The target was a winged helix-turn-helix transcriptional regulator from an Actinomycetes bacterium.

Target sequence: MSYTDLGKATGLSTSAVHQRVKRLEQRGLIQGYGATINHAEVGLPLTAFISIRPIDPSQPDDCPERLEGITEIESCWSVAGEESYVLKVRSTTPHALEELLARIRSAANVSTRTTIVLSTYYENRPLS

Starting nanobody, numbered sequentially along the chain: EVQLVESGGGLVQAGGSLRLSCVASGITYPQPQMAWYRQPPGNERDWVATILVGETYYADSVKGRFTVSRDNAKNTLYLQMNSLEPEDTATYYCWDILDDIWGQGTLVTVSS

Predicted starting complex, target first:
């Protein structure tokens, strides 16, 4: 993505686009840039959400730290409710997902509850 | 509170067929994903087959011989096993991915 391309789409000069993008970054509304990846085309067609809860609540709650090395985990959120965290993961097959679940349970000593994404209608839509 | 009960295991001669059933109870929603695993005597649990919505997936060792299917009205998962070999001897388990629940298993013994 280039500032010249944004300028053509918005009718602004490249300099004016640059200044507007810079102001959004300074306000924290843009936190980075990246490509949108078609995960099916790179061999990761299966998306799932995994709710986790510590098996032993008397232990320190360090699940995000314990899970940090598991690269299939795209996102980790602390949530309200019966579970403590929700993970978004990408995997190749249902079998690979089962193996991933075992690794998660062992690494963070948690129970898991899995919701598999059947279809994605939209995701990471730009804000208007 | 989902419970899974496997049945249909038994003793069969090599070349024979069996159909395993996994009945799910306590379900308040459709079960879009289910799987079969097996544990040979003295070995770890191995993946056999998965059904996810309308798509099926098989381990290489069972492709062409095993067919997974289900009857959503009965909340029942099936595994049709044909051309059985002694290496298929194992306890067979079903797995509900959504609730992370395993059944108790049903033993299949294939004699030569």
């Amino acid at each position: 993505m280039s500032y010249t391309d944004l300028g053509k789409a918005t009718g602004l000069s490249t300099s004016a686009v640059h200044q507007r993008v810079k102001r959004l970054e300074q306000r924290g509304l843009i936190q980075g840039y990246g490509a949108t990846i078609n995960h099916a085309e790179v061999g990761l067609p299966l998306t799932a959400f995994i709710s986790i809860r510590p098996i032993d609540p008397s232990q320190p709650d360090d699940c995000p730290e314990r899970l940090e090395g598991i690269t299939e985990i795209e996102s980790c959120w602390s949530v309200a409710g019966e579970e403590s965290y929700v993970l978004k993961v990408r995997s190749t097959t249902p079998h690979a997902l089962e193996e991933l679940l075992a690794r998660i349970r062992s690494a963070a000593n948690v129970s898991t509850r899995t919701t598999i994404v059947l279809s994605t209608y939209y995701e990471n839509r730009p804000l208007s | 509170e989902v419970q899974l009960v496997e049945s249909g295991g038994g003793l069969v001669q090599a070349g024979g067929s069996l159909r395993l059933s996994c009945v799910a109870s306590g379900i308040t929603y459709p079960q879009p994903q289910m799987a079969w695993y097996r544990q040979p005597p003295g070995n770890e649990r191995d993946w056999v087959a998965t059904i996810l919505v309308g798509e099926t997936y098989y381990a290489d060792s069972v492709k062409g011989r095993f067919t997974v299917s289900r009857d959503n009205a009965k909340n029942t998962l099936y595994l049709q096993m044909n051309s059985l070999e002694p290496e298929d001897t194992a306890t067979y388990y079903c797995w509900d991915i959504l609730d992370d629940i395993w059944g108790q298993g049903t033993l299949v013994t294939v004699s030569s």

All structures and binding outcomes here were predicted by computation, and none was measured.

## Mutant 1: positions 29 and 100

Tyrosine 29 to leucine with aspartate 100 to glutamate was flagged as a possible loss of affinity. In the parent, here the starting nanobody, Tyr29 in CDR1 had no stable contact, while Asp100 in CDR3 formed a salt bridge with Arg105 on a target helix. Glutamate kept the charge on a longer side chain, yet the mutant could not be placed reliably on the target, and neither substitution could be singled out.

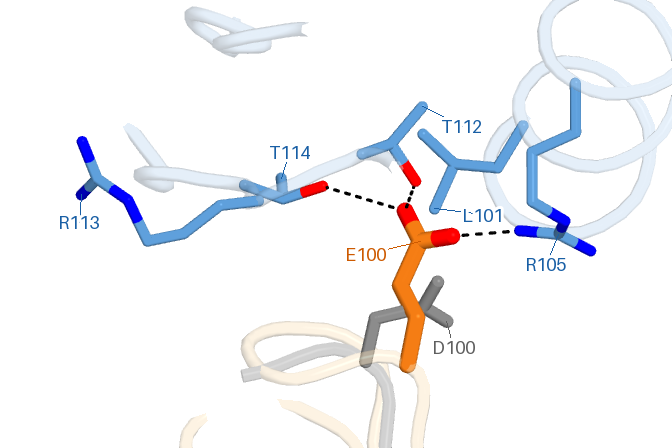
Aspartate 100 to glutamate near target Arg105 and Arg113, with the old side chain gray, the new one orange and target residues blue. The close-ups each come from a single predicted structure, whose polar contacts are dashed; a bond that most other predictions lack is treated as absent in the text.

## Mutant 2: positions 29 and 52

Given tyrosine 29 to arginine and leucine 52 to aspartate, the model expected diminished binding. The parent's Leu52, in CDR2, rested against Ile116 on a target strand. A carboxylate is a poor partner for a hydrocarbon side chain, which may have contributed, but no dependable pose emerged to show it.

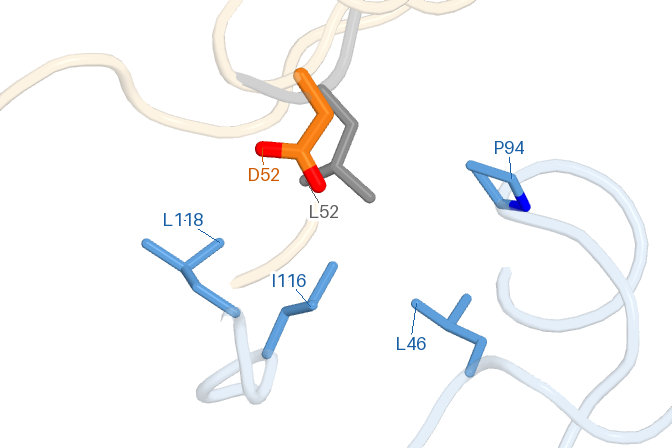
Leucine 52 to aspartate, overlaid on the parent's pose, with target Leu46, Pro94, Ile116 and Leu118.

## Mutant 3: positions 50 and 52

Once threonine 50 to lysine and leucine 52 to phenylalanine were introduced, the nanobody became a weaker predicted binder. These CDR2 positions had touched the target's Pro94 and Ile116, respectively. Both replacements were larger, so crowding was a plausible cause, although the mutant's placement was too uncertain to confirm it.

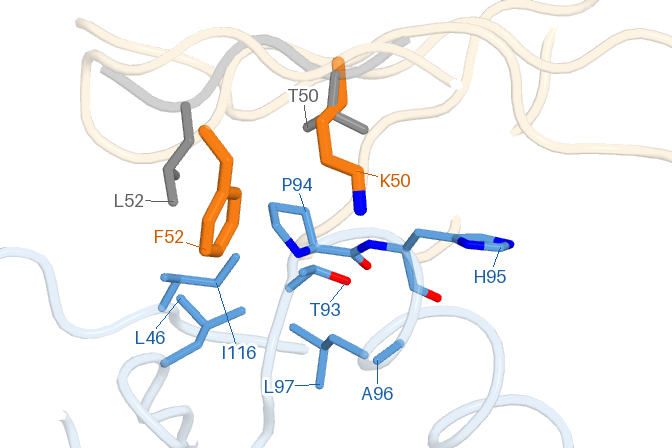
Threonine 50 to lysine and leucine 52 to phenylalanine, overlaid on the parent's pose, with target Pro94, His95 and Ile116.

## Mutant 4: positions 33, 52 and 99

Applied to the parent, glutamine 33 to glutamate, leucine 52 to valine and aspartate 99 to glutamate disfavored predicted binding. The nanobody's Gln33 (CDR1) and Leu52 had both leaned on target Ile116, and its Asp99 (CDR3) had paired with target Arg113. Each substitution looked conservative, but together they added a charge, shortened a nonpolar side chain and lengthened an acidic one, leaving no trustworthy pose.

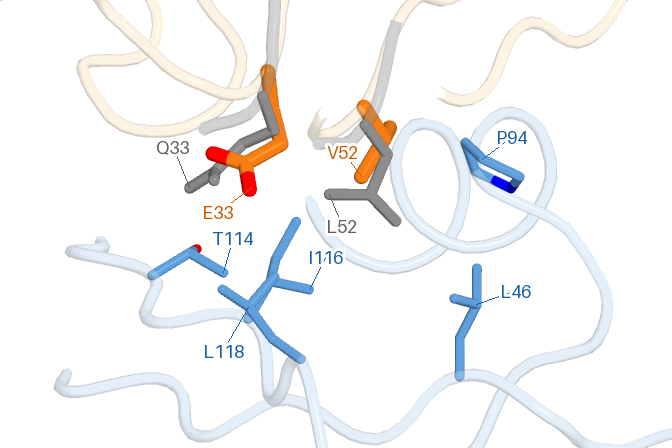
Glutamine 33 to glutamate and leucine 52 to valine, with target Pro94, Thr114 and Ile116.

## Mutant 5: positions 95 and 99

Tryptophan 95 to arginine with aspartate 99 to glutamate drew a flag for possibly lower affinity. The parent's Trp95, in CDR3, lay across Glu98 and Leu101 of the target helix. Arginine could in principle have paired with Glu98, but the model found no convincing complex. Losing the broad aromatic surface was one possible cause, and altering the salt bridge to target Arg113 was another.

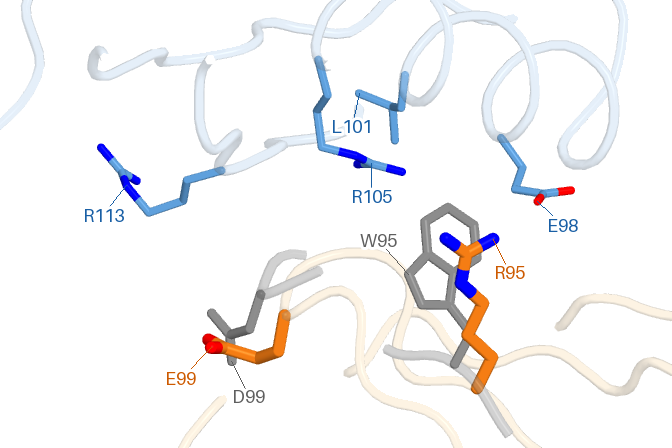
Tryptophan 95 to arginine and aspartate 99 to glutamate, with target Glu98, Leu101, Arg105 and Arg113.

## Mutant 6: positions 50, 57 and 98

With threonine 50 to arginine, tyrosine 57 to proline and leucine 98 to asparagine, binding was expected to decline. The nanobody's Thr50 and Tyr57 had both met target Pro94, while its Leu98, in CDR3, made a backbone-to-backbone hydrogen bond with target Thr114. That bond required no particular side chain, so suspicion fell more naturally on the bulky arginine or the backbone-constraining proline. Without a settled pose, this remained conjecture.

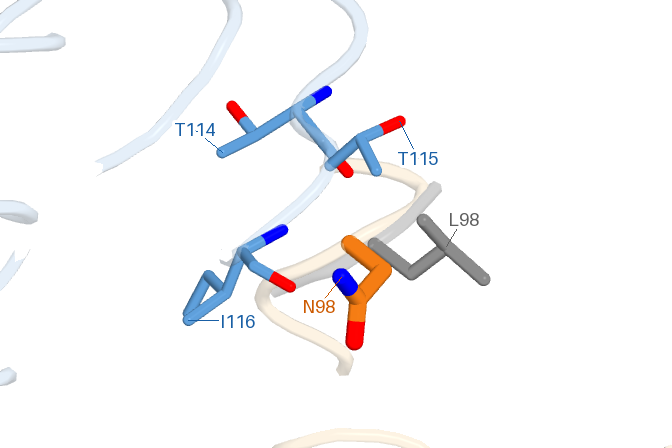
Leucine 98 to asparagine, overlaid on the parent's pose, with target Thr114, Thr115 and Ile116.

## Mutant 7: position 100

Aspartate 100 to glutamine made the nanobody a weaker binder in the prediction, with no well-defined pose. As the only substitution, it accounted for the result. The neutral amide could not form the salt bridge to target Arg105 and apparently offered nothing in exchange.

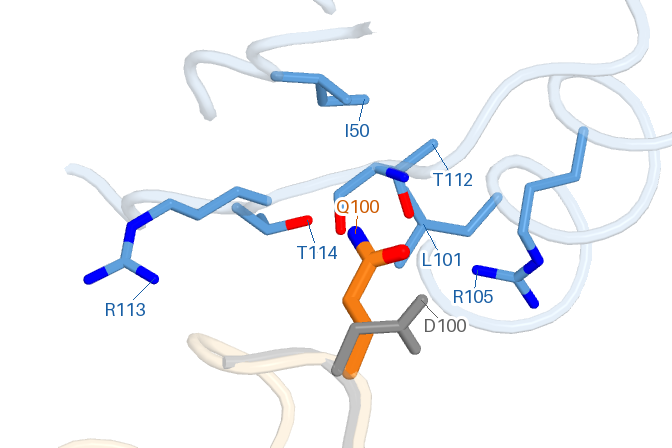
Aspartate 100 to glutamine, overlaid on the parent's pose, with target Leu101, Arg105 and Arg113.

## Mutant 8: position 100

Applied alone, aspartate 100 to glycine worked against modelled binding, and the placement was again unreliable. Glycine removed the side chain that had reached target Arg105 and made the backbone more flexible. Together with the glutamine result, this suggested that the parent could not give up that contact without compensation.

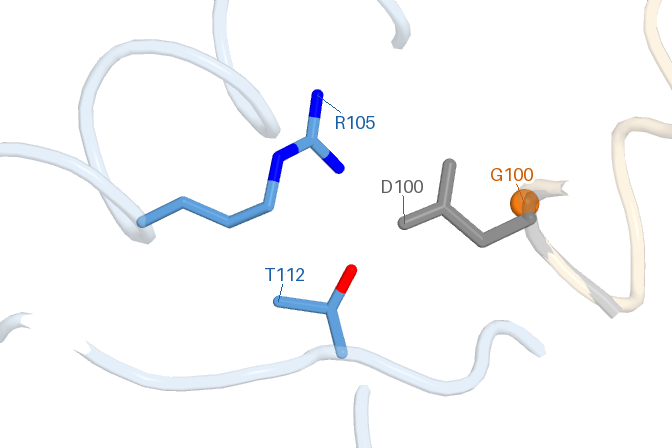
Aspartate 100 to glycine, overlaid on the parent's pose, with target Arg105 and Thr112.

## Mutant 9: positions 29 and 52

The flag on tyrosine 29 to aspartate with leucine 52 to glutamate was a possible drop in affinity. No credible pose was found. As in mutant 2, an acid replaced the leucine beside target Ile116, a likely mismatch. However, both mutants also lost the nanobody's Tyr29, which could have shaped CDR1 without touching the target.

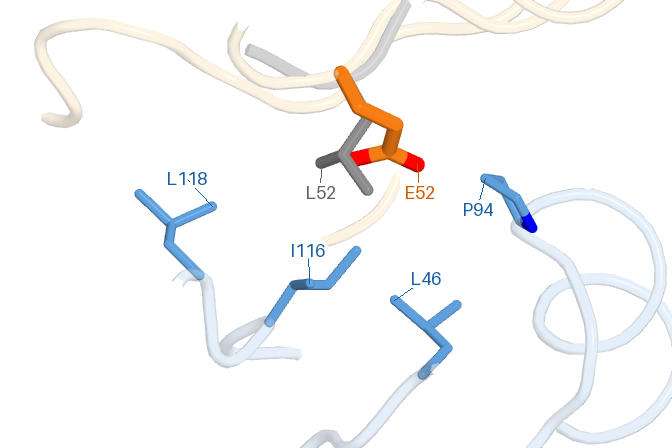
Leucine 52 to glutamate, overlaid on the parent's pose, with target Leu46, Pro94, Ile116 and Leu118.

## Mutant 10: positions 33, 52 and 57

Given glutamine 33 to serine, leucine 52 to phenylalanine and tyrosine 57 to leucine, the model anticipated poorer binding and could not settle on a complex. The original residues had covered the target's Ile116 and Pro94. Positions 52 and 57 stayed hydrophobic, so shape may have mattered there, or the short serine may have left a gap.

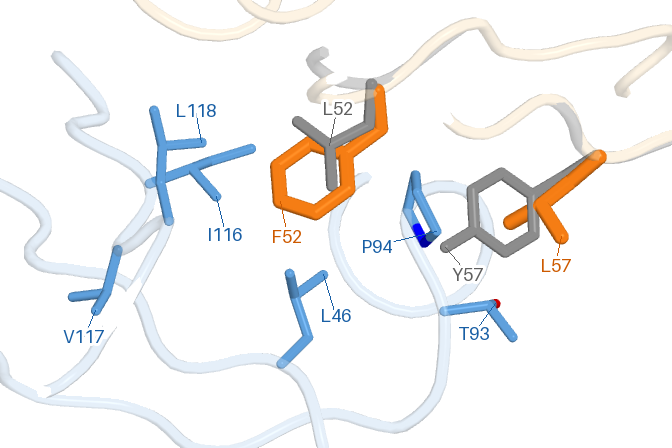
Leucine 52 to phenylalanine and tyrosine 57 to leucine, overlaid on the parent's pose, with target Pro94, Ile116 and Leu118.

## Mutant 11: positions 33, 52 and 100

Once glutamine 33 to serine, leucine 52 to valine and aspartate 100 to glutamine were in place, predicted binding weakened and the pose became doubtful. Two side chains that had met target Ile116 were shortened, and the charge facing target Arg105 was removed. The last change had been unfavorable alone, so little could be learned about the other two.

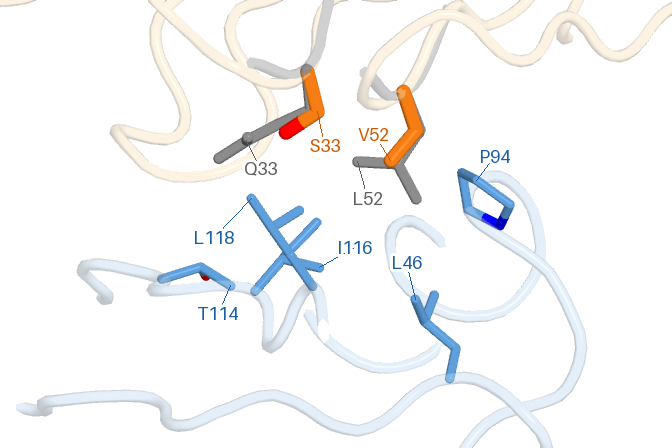
Glutamine 33 to serine and leucine 52 to valine, overlaid on the parent's pose, with target Pro94, Thr114 and Ile116.

## Mutant 12: positions 57 and 99

Applied together, tyrosine 57 to leucine and aspartate 99 to valine disfavored computed binding. The first removed an aromatic ring from target Pro94, and the second removed the charge that had paired with target Arg113. Either could have been costly, and the uncertain placement did not distinguish them.

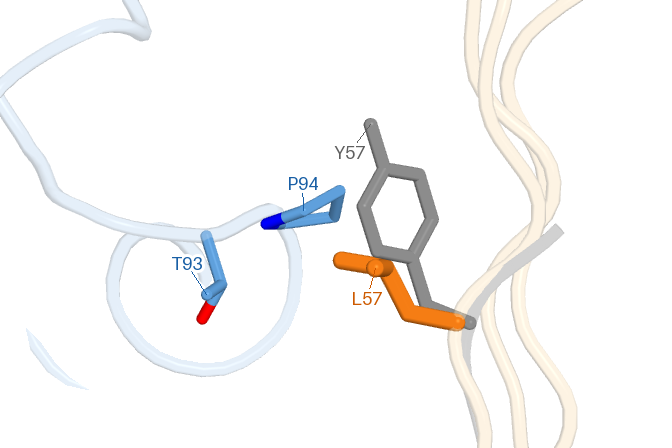
Tyrosine 57 to leucine, overlaid on the parent's pose, with target Thr93 and Pro94.

## Mutant 13: positions 31 and 97

Glutamine 31 to arginine with isoleucine 97 to leucine was flagged as a possible gain in affinity, and this mutant became the parent. In CDR3, Ile97 had touched only Thr114 and Ile116 on the target strand. Leucine, which branches farther from the backbone, kept both and also reached the target's helical Leu97 and Leu101.

The nanobody's Gln33 gained hydrogen bonds to the target's Pro94 backbone and Glu98, and its Thr50 traded contact with Pro94 for a hydrogen bond to Glu98. In CDR1, Gln31 had made no lasting contact, whereas Arg31 sat near the like charge of target Arg113. Leucine therefore seemed the likelier source of the gain, though it was not tested alone.

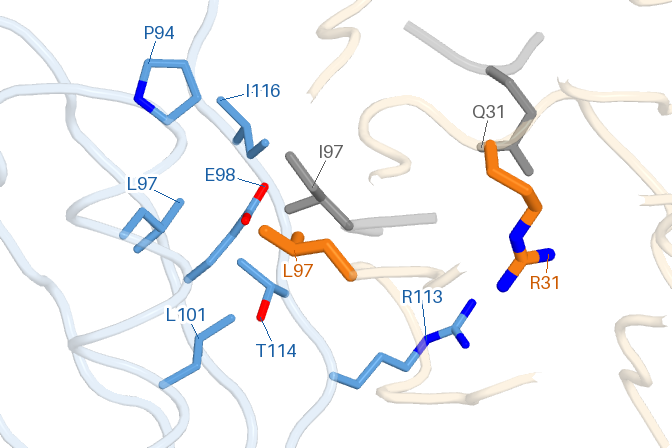
Glutamine 31 to arginine and isoleucine 97 to leucine, with target Leu97, Leu101, Arg113, Thr114 and Ile116.

## Mutant 14: position 98

Given leucine 98 to tyrosine, the model expected greatly improved binding, and the substitution was carried forward. Like leucine, tyrosine lay against target Arg113 and Thr114 and held the backbone hydrogen bond to Thr114. Elsewhere, the nanobody's Leu52 lost touch with target Ile116. A flat ring may have fitted the arginine better, but the contacts did not explain so large a gain.

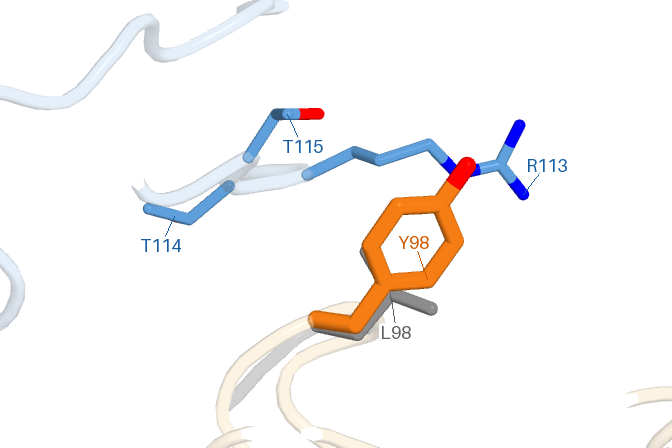
Leucine 98 to tyrosine, with target Arg113, Thr114 and Thr115.

## Mutant 15: positions 33 and 100

Once glutamine 33 to tyrosine and aspartate 100 to tryptophan were introduced, predicted binding was about the same, so the parent was retained. Tyr33 preserved the hydrogen bonds to the target's Pro94 backbone and Glu98, and added packing against its Leu97 and Glu98. Trp100 gave up the salt bridge but covered target Leu101, Ala102 and Arg105.

The nanobody's Trp95 meanwhile lost contact with target Leu101, and its Thr50 and Leu52 shifted partners. Gains and losses may have cancelled.

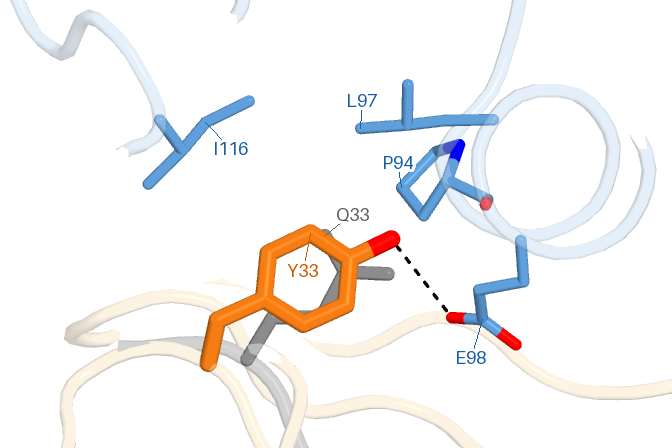
Glutamine 33 to tyrosine, with target Pro94, Leu97, Glu98 and Ile116.

## Mutant 16: positions 58, 98 and 100

Applied to the parent, tyrosine 58 to leucine, tyrosine 98 to glutamine and aspartate 100 to tryptophan favored predicted binding, and all three were kept. Position 58, in CDR2, had no persistent contact before or after. Gln98 lost the tyrosine's packing on target Arg113 and Thr114 but retained the backbone hydrogen bond. Trp100 again replaced the salt bridge with a broad contact across target Leu101, Ala102 and Arg105, a surface that glutamine or glycine could hardly have supplied.

The nanobody's Leu52 regained target Ile116, its Leu97 reached target Glu98, and its Trp95 stayed on target Leu101. The gain could not be assigned to any one substitution.

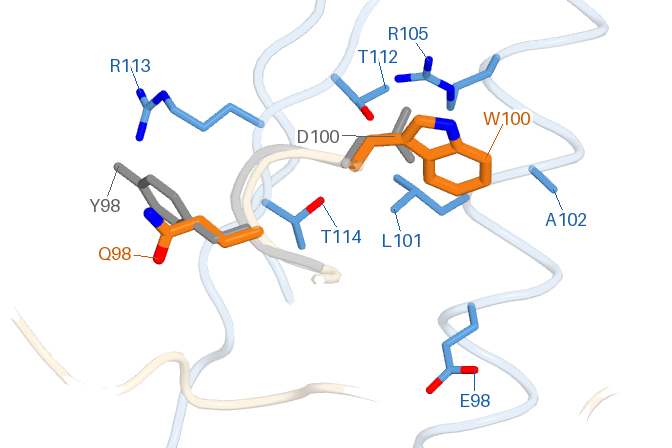
Tyrosine 98 to glutamine and aspartate 100 to tryptophan, with target Leu101, Ala102, Arg105, Arg113 and Thr114.

## The best design and the target's preferences

Mutant 16 was the best overall, carrying Arg31, Leu58, Leu97, Gln98 and Trp100. It was predicted to bind far better than the starting nanobody, with moderate confidence in its interface.

Final sequence: EVQLVESGGGLVQAGGSLRLSCVASGITYPRPQMAWYRQPPGNERDWVATILVGETYLADSVKGRFTVSRDNAKNTLYLQMNSLEPEDTATYYCWDLQDWIWGQGTLVTVSS

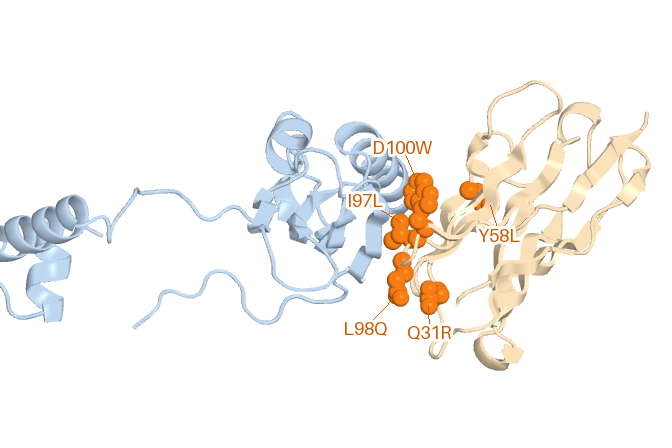
The whole final complex, with the target pale blue, the nanobody pale orange and side chains that differ from the start as orange spheres.

The predictions favored nonpolar coverage of the target's helix and neighboring strand. The nanobody's Leu97 spanned the two, and its Trp95 and Trp100 both met target Leu101. Its Leu52 and Tyr57 covered target Pro94, and framework Trp47 lay on target His95. Target Glu98 was served by hydrogen-bond donors: Gln33, Thr50 and framework Tyr37.

At nanobody position 98, the constant was the backbone bond to target Thr114. Tyrosine gave the one large isolated gain, though glutamine also served in combination. Position 100 appeared to need either aspartate to pair with target Arg105 or, in the later designs, tryptophan to cover the helix.

The predictions argued most directly against glutamine or glycine at position 100 of the starting nanobody. More tentatively, because these were only tried in combination, they disfavored long basic residues at 50, acids or a change of size at 52, glutamate or serine at 33, glutamate or valine at 99, and loss of the aromatic rings at 29, 57 and 95.